Client: A tryptophan, one of an adjacent pair, stands out at this site on an ImmA/IrrE family metallo-endopeptidase from Brachybacterium.

The target is: MTSTSLLATPKTSPTLTMTDLVTIAHADGIRVWWRHLNGRDGQWSARHRSIWLEHDLTAVKARSVLAHELGHAALGHDGPQNEQHELGAWQWAAQLLLSQPAYATAETVVGPHPGAVADELGVSRSVVLAYQRTLEAA

The starting minibinder, 79 residues long, is: MLDDDDGFTIRVFYDRFTNKYEIFFIYSEKPLDDFDDDDQFDYEYFNLEGVNSKEQVIEAAKEFEKEYGSDVKIYFNKQ

Folding the sequences together gives this model.
């Protein structure tokens, strides 16, 4: 057995794809674009009914950020975002991207540290943190 | 003052969690890297089906360039 074969084994399934997330956006008439955002990873504009994503993200981060911006749209956020809006959008994204069975399996395998769980599930740390907050409130 | 240079881009995503090449074709009246926050624009947005490798993405882009007469920019996400 080589160590390479152990490292190559996928650990998560199923995962929402970029296509799945863009399809959700389009079903609500939301356009998705890629551009340089100068320090932001994403942006929701209610005026343009558009989401902009930073041009140079990893696929994992792009999926997490797109879900987050969809959260702003789903929650009816408009204009400058405050901390409550950001927390709500991350919680919305976490509910979209993660399931209780997938989360529980990941936590069992790698422990509860948000970074380790994020790596196991293929989502950003912000998604995991938001999911964990939902578990504490339950 | 008509703009002959339509902005065609192909955005390509791959990661091990989806295990798919996902390809989005975007048309806009301006190159996407020229847009600012205040721009008004129209666009069409497609998935290219049946494409499973970087080589097939490049081939599809070349066919698109022939059909539409514009350069097509291809962007791959970081891993």
């Amino acid at each position: 057995m080589t160590s390479t074969s152990l490292l190559a084994t996928p650990k998560t399934s199923p995962t929402l794809t970029m296509t799945d997330l863009v399809t959700i956006a389009h079903a609500d008439g939301i356009r998705v674009w890629w551009r340089h955002l100068n320090g932001r990873d994403g942006q929701w504009s209610a005026r343009h009914r558009s989401i902009w994503l930073e041009h140079d993200l990893t696929a994992v981060k792009a999926r997490s950020v797109l879900a987050h911006e969809l959260g702003h749209a789903a929650l009816g956020h408009d204009g400058p975002q405050n901390e409550q809006h950001e927390l709500g959008a991350w919680q919305w994204a976490a509910q979209l991207l993660l399931s209780q069975p997938a989360y529980a399996t990941a936590e069992t395998v790698v422990g509860p540290h948000p970074g380790a769980v994020a790596d196991e599930l293929g989502v950003s740390r912000s998604v995991v943190l938001a999911y964990q907050r939902t578990l504490e409130a339950a | 003052m008509l703009d002959d240079d339509d902005g065609f881009t192909i955005r390509v995503f791959y990661d091990r969690f989806t295990n798919k090449y996902e390809i989005f074709f975007i048309y806009s009246e301006k190159p996407l890297d020229d847009f600012d926050d205040d721009d008004q624009f129209d666009y069409e947005y497609f998935n290219l089906e049946g494409v499973n490798s970087k080589e097939q993405v490049i081939e599809a882009a070349k066919e698109f360039e022939k059909e539409y007469g514009s350069d097509v920019k291809i962007y791959f996400n970081k891993q």

How do they meet?

Consultant: That tryptophan is target W33, which touches binder I26 and several loop residues. Binder F13 and F24 cover a largely nonpolar surface around target M18, while binder E22 hydrogen-bonds to target T17 and T19. All structures and binding effects here are computed, and none is measured. Each variant is made from the best design so far, the incumbent, and compared with it.

Client: What does Y14→V + E22→F + Q40→W do?

Consultant: Predicted binding is greatly reduced, and no reliable complex emerges. Phenylalanine cannot replace E22's hydrogen bonds, a plausible cause, but Q40, which bonds to target H48, changes too, as does the peripheral Y14.

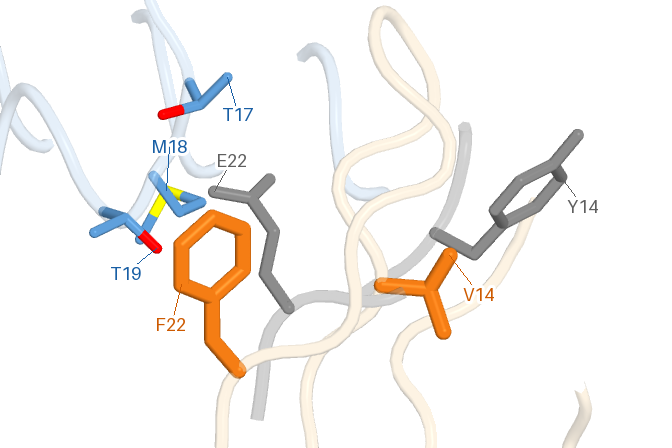
E22→F and Y14→V on the earlier pose, with old side chains gray, new ones orange, and target T17, M18 and T19 blue. Here and below, any dashes link polar atoms that lie close in one sampled model; the text counts only contacts that most of the models share.

Client: And E22→R + Y75→F?

Consultant: This is a far poorer predicted binder, with no dependable placement. E22 accepts hydrogen bonds from the backbone of target M18 and T19, where a helix begins, so a positively charged donor probably fits badly. Y75, against target H55, also loses its hydroxyl.

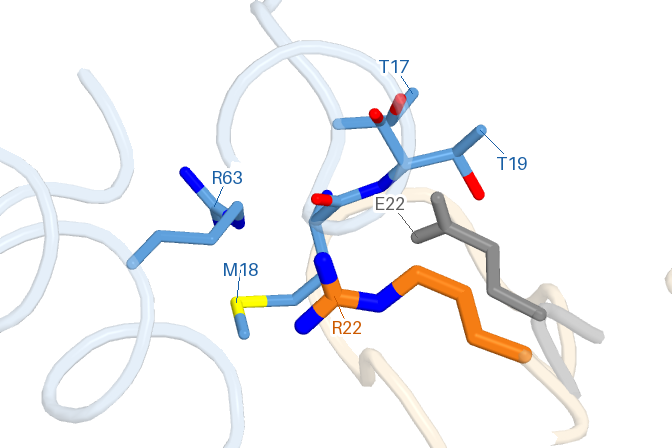
E22→R on the earlier pose, with target T17, M18, T19 and R63.

Client: How about Y43→V + N47→R?

Consultant: Predicted binding is essentially unchanged, so the incumbent stays. Valine keeps the contact with target W33 and trades R31 for V32, suggesting the ring is dispensable here. Either residue at binder position 47 only grazes target T19.

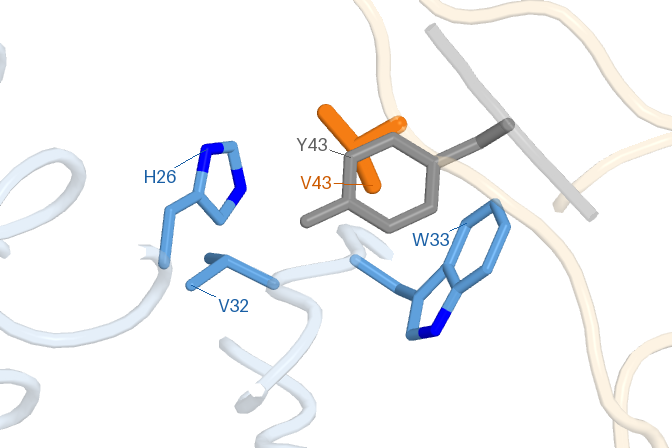
Y43→V on the new pose, with target H26, V32 and W33.

Client: What about F24→S + F41→V + Y45→V?

Consultant: The modelled interaction gets much weaker, and the binder's position becomes uncertain. F24 covers target M18, T19 and V22, F41 meets W33, and Y45 meets V22 and H26. Shrinking all these rings together probably removes too much packing.

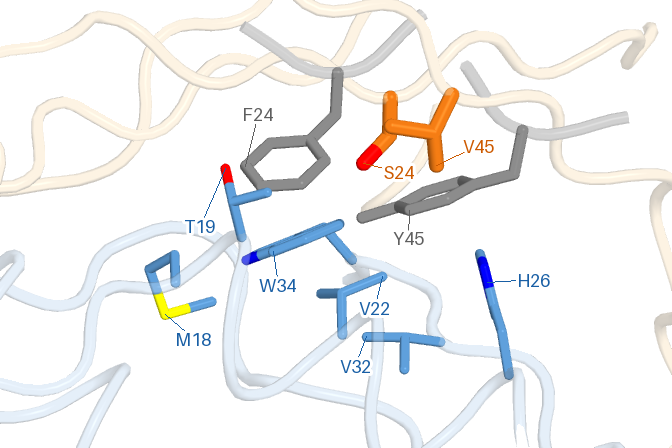
Y45→V and F24→S on the earlier pose, with target M18, T19, V22 and H26.

Client: And R11→Q + D15→F + I26→Y?

Consultant: That is computed to be strongly unfavorable, leaving no trustworthy structure. Phenylalanine cannot keep D15's salt bridge to target R63, tyrosine may crowd target W33 and W34, and glutamine may miss R11's bonds to target H55. Their effects cannot be separated.

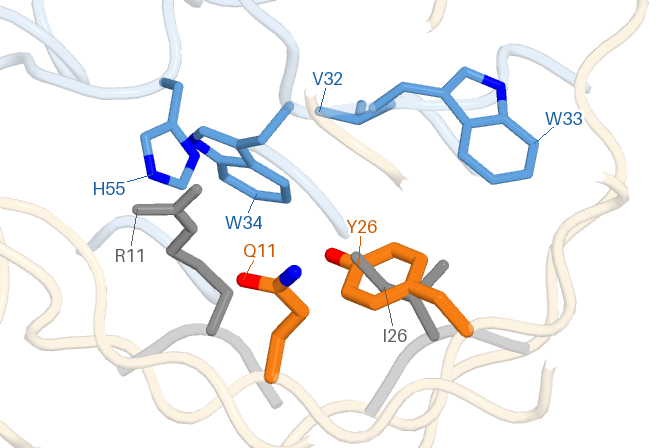
I26→Y and R11→Q on the earlier pose, with target W33, W34 and H55.

Client: What happens with E22→K + K78→G?

Consultant: Predicted binding is sharply reduced, without a settled pose. Lysine cannot accept the hydrogen bonds that E22 does, and glycine removes the side chain lying against target D56 and T58.

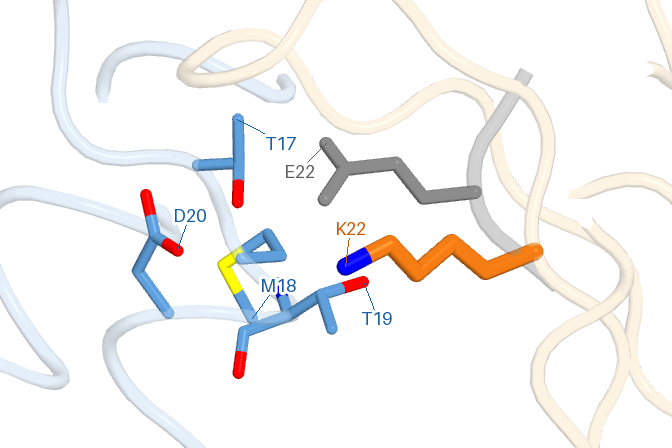
E22→K on the earlier pose, with target T17, M18, T19 and D20.

Client: And R11→F + F13→T + L32→F?

Consultant: It is a much poorer predicted binder that cannot be placed reliably. F13 sits among target M18, W34, A59 and A62, a space threonine probably underfills. The new rings might also fit poorly beside target H55 and W33.

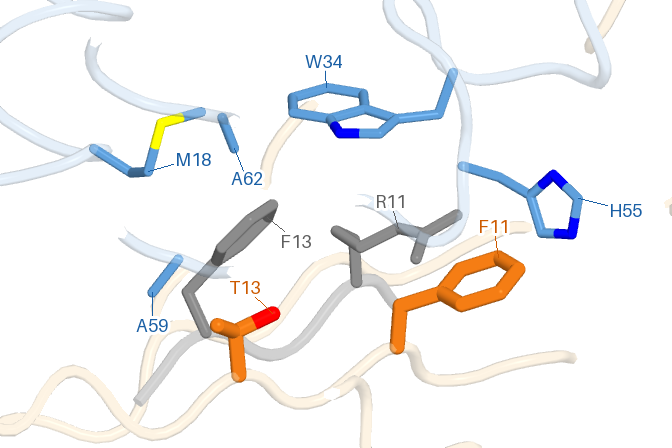
F13→T and R11→F, with target M18, W34, H55, A59 and A62.

Client: How does R11→M + E44→L fare?

Consultant: Predicted binding is improved, and this becomes the incumbent. Methionine gives up arginine's hydrogen bonds to target H55 but stays against W34, whose ring may suit a flexible nonpolar chain. Binder position 44 makes no lasting contact before or after. The binder also shifts, bringing F24 onto target W34 and D5 into a salt bridge with target R35, so neither mutation earns sole credit.

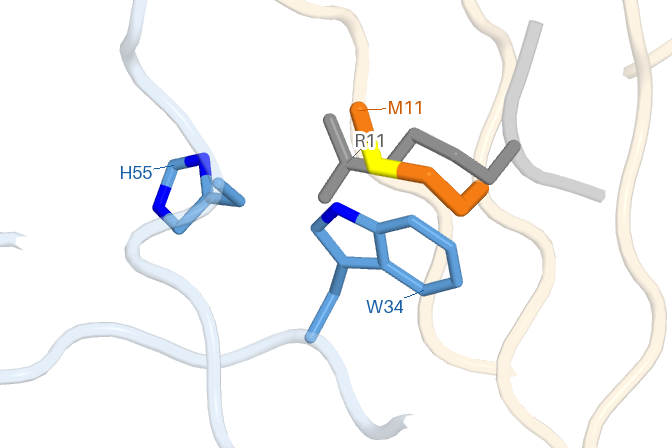
R11→M, with target W34 and H55.

Client: What about E22→D + K78→M?

Consultant: The modelled interaction gets far weaker, with no convincing arrangement. Aspartate keeps the charge but may be too short for all of E22's bonds. K78, which now lies along target D56, L57 and T58, could matter too.

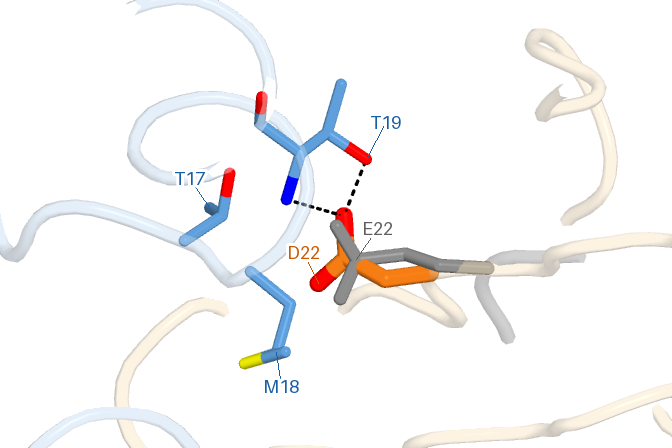
E22→D, with target T17, M18 and T19.

Client: And I26→V + N77→R?

Consultant: The pair is computed to be highly unfavorable, and the pose is unresolved. Valine trims a side chain touching target W33 and W34. Arginine adds bulk where N77 merely brushes target H55 through A59. Either could be responsible.

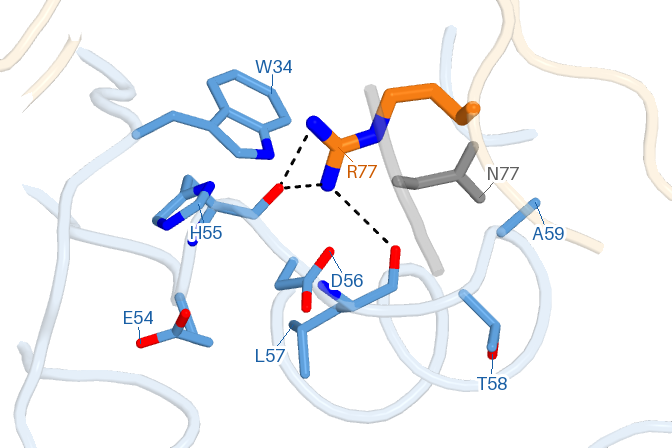
N77→R, with target W34 and E54 through A59.

Client: What does F17→L + E22→D + Y45→V give?

Consultant: It gives a poorer predicted binder. Each smaller side chain reaches less of the target: L17 keeps G122 but loses L121, V45 keeps H26 but loses V22, and D22 bonds to the T19 side chain but no longer to its backbone or to T17.

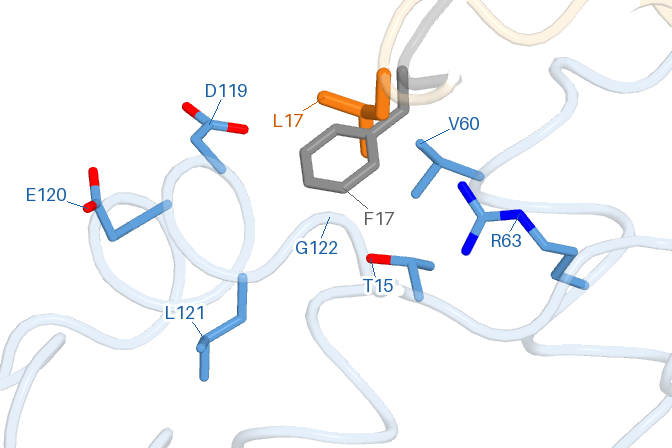
F17→L, with target V60, L121 and G122.

Client: And E22→N + L48→A + F64→Y?

Consultant: Predicted binding is greatly reduced, with no credible complex. Asparagine removes the charge facing target T17 and T19. Binder L48 and F64 have no persistent target contact, so any effect of theirs may come through the fold.

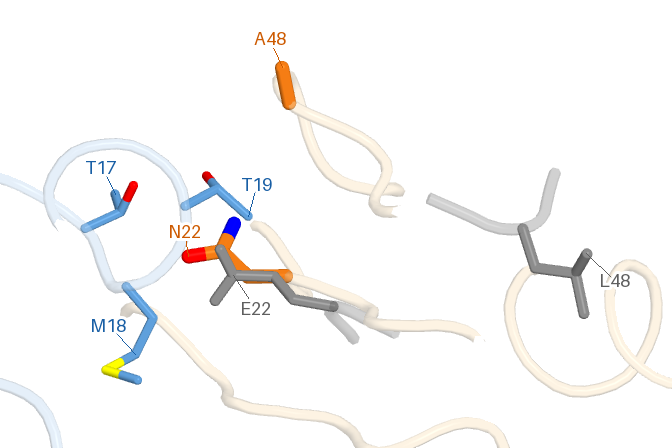
E22→N and L48→A, with target T17, M18 and T19.

Client: How about D5→E + E22→D + F76→L?

Consultant: This is a far poorer predicted binder, of uncertain orientation. Shortening E22 is again a suspect, though lengthening D5 could disturb its bonds to target R35 and W52. F76 only skims target H55.

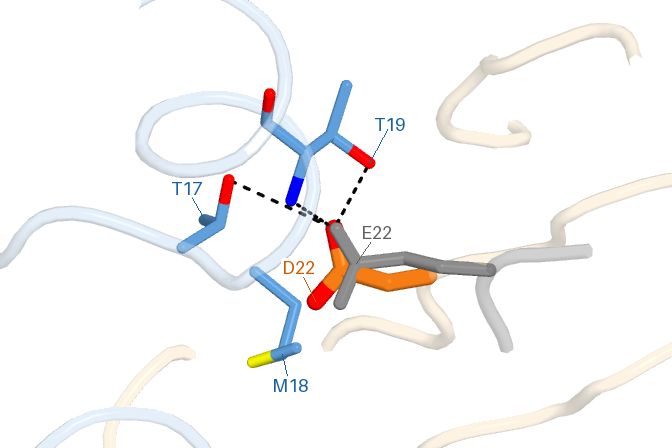
E22→D, with target T17, M18 and T19.

Client: And F35→Y + Q40→E + G50→I?

Consultant: The modelled interaction gets stronger, making this the incumbent. Isoleucine reaches target T19 where glycine offers no side chain, while Y35 and E40 make no sustained contact. That packing may help, but other contacts change too. Binder M11 meets target H55, F13 regains W34, and the D37 backbone bonds to target H48, while D5 loses its salt bridge.

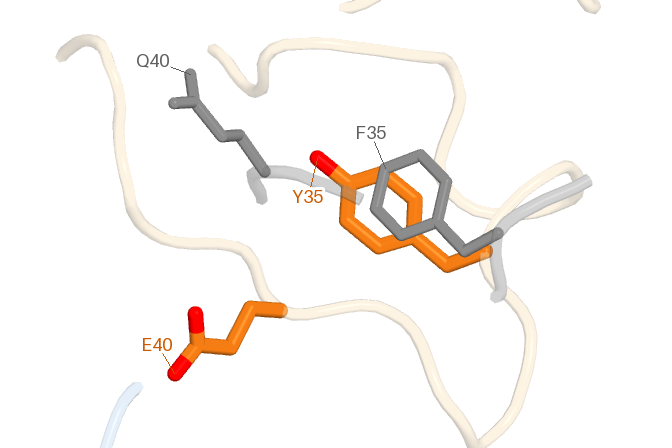
F35→Y and Q40→E on the new pose, with no target residue near enough to draw.

Client: What about E22→N + F41→P + Y45→V?

Consultant: Predicted binding is much reduced. N22 keeps only its bond to the target's T19 side chain. Proline still touches target W33 and W52 but loses H48, and binder D15 loses its salt bridge to target R63. V45's new contacts with target H26 and W34 apparently do not compensate.

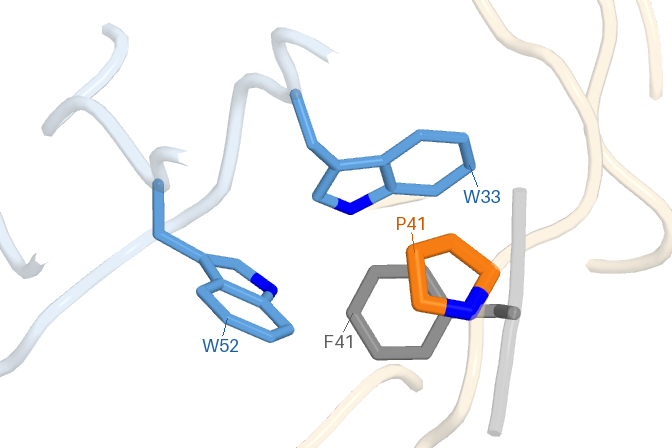
F41→P on the new pose, with target W33 and W52.

Client: And E22→N + F41→P + Y75→K?

Consultant: The modelled interaction gets far weaker. Here N22 keeps glutamate's contacts and K75 adds a salt bridge to target D56, so those contacts do not explain it. The binder shifts, and again position 41 loses target H48 and D15 loses target R63, which may matter more.

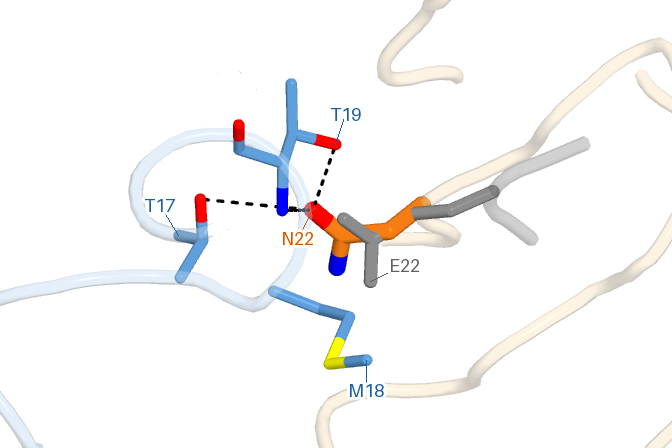
E22→N, with target T17, M18 and T19.

Client: Which design is best overall?

Consultant: The incumbent carrying R11→M + F35→Y + Q40→E + E44→L + G50→I, a far better predicted binder than the start.

Its sequence is: MLDDDDGFTIMVFYDRFTNKYEIFFIYSEKPLDDYDDDDEFDYLYFNLEIVNSKEQVIEAAKEFEKEYGSDVKIYFNKQ

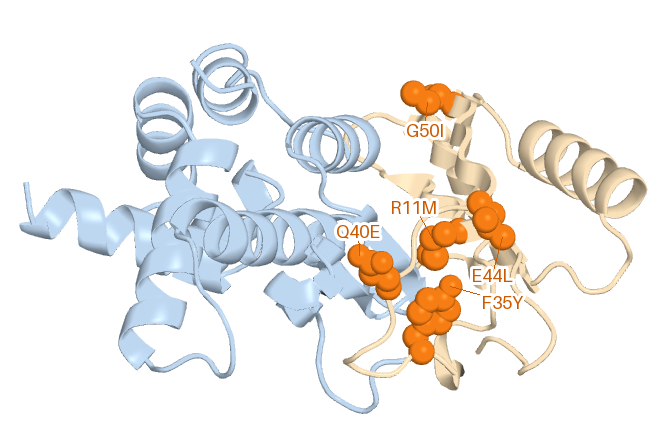
The final complex, with the target pale blue, the binder pale orange, and side chains that differ from the start as orange spheres.

Client: What does this target want from a binder?

Consultant: The predictions favor a nonpolar strand face, with aromatic F13 and F24 over target M18 and W34, I26 against both tryptophans, and methionine at 11 beside W34. Binder L32 and F41 cover target W33 and W52, and I50 extends the packing at T19.

Around that face they favor well-placed polar groups: glutamate at binder position 22 for target T17 and T19, aspartate at 15 for target R63, and K78 along target D56 to T58. Every variant replacing E22, even with aspartate, is a poorer predicted binder. That suggests both reach and charge count, although E22 never changes alone.

The predictions disfavor combinations that shrink the central nonpolar residues, put proline at 41 or break D15's salt bridge. They leave more freedom at binder positions 43 and 47, and tolerate losing arginine's hydrogen bonds at position 11.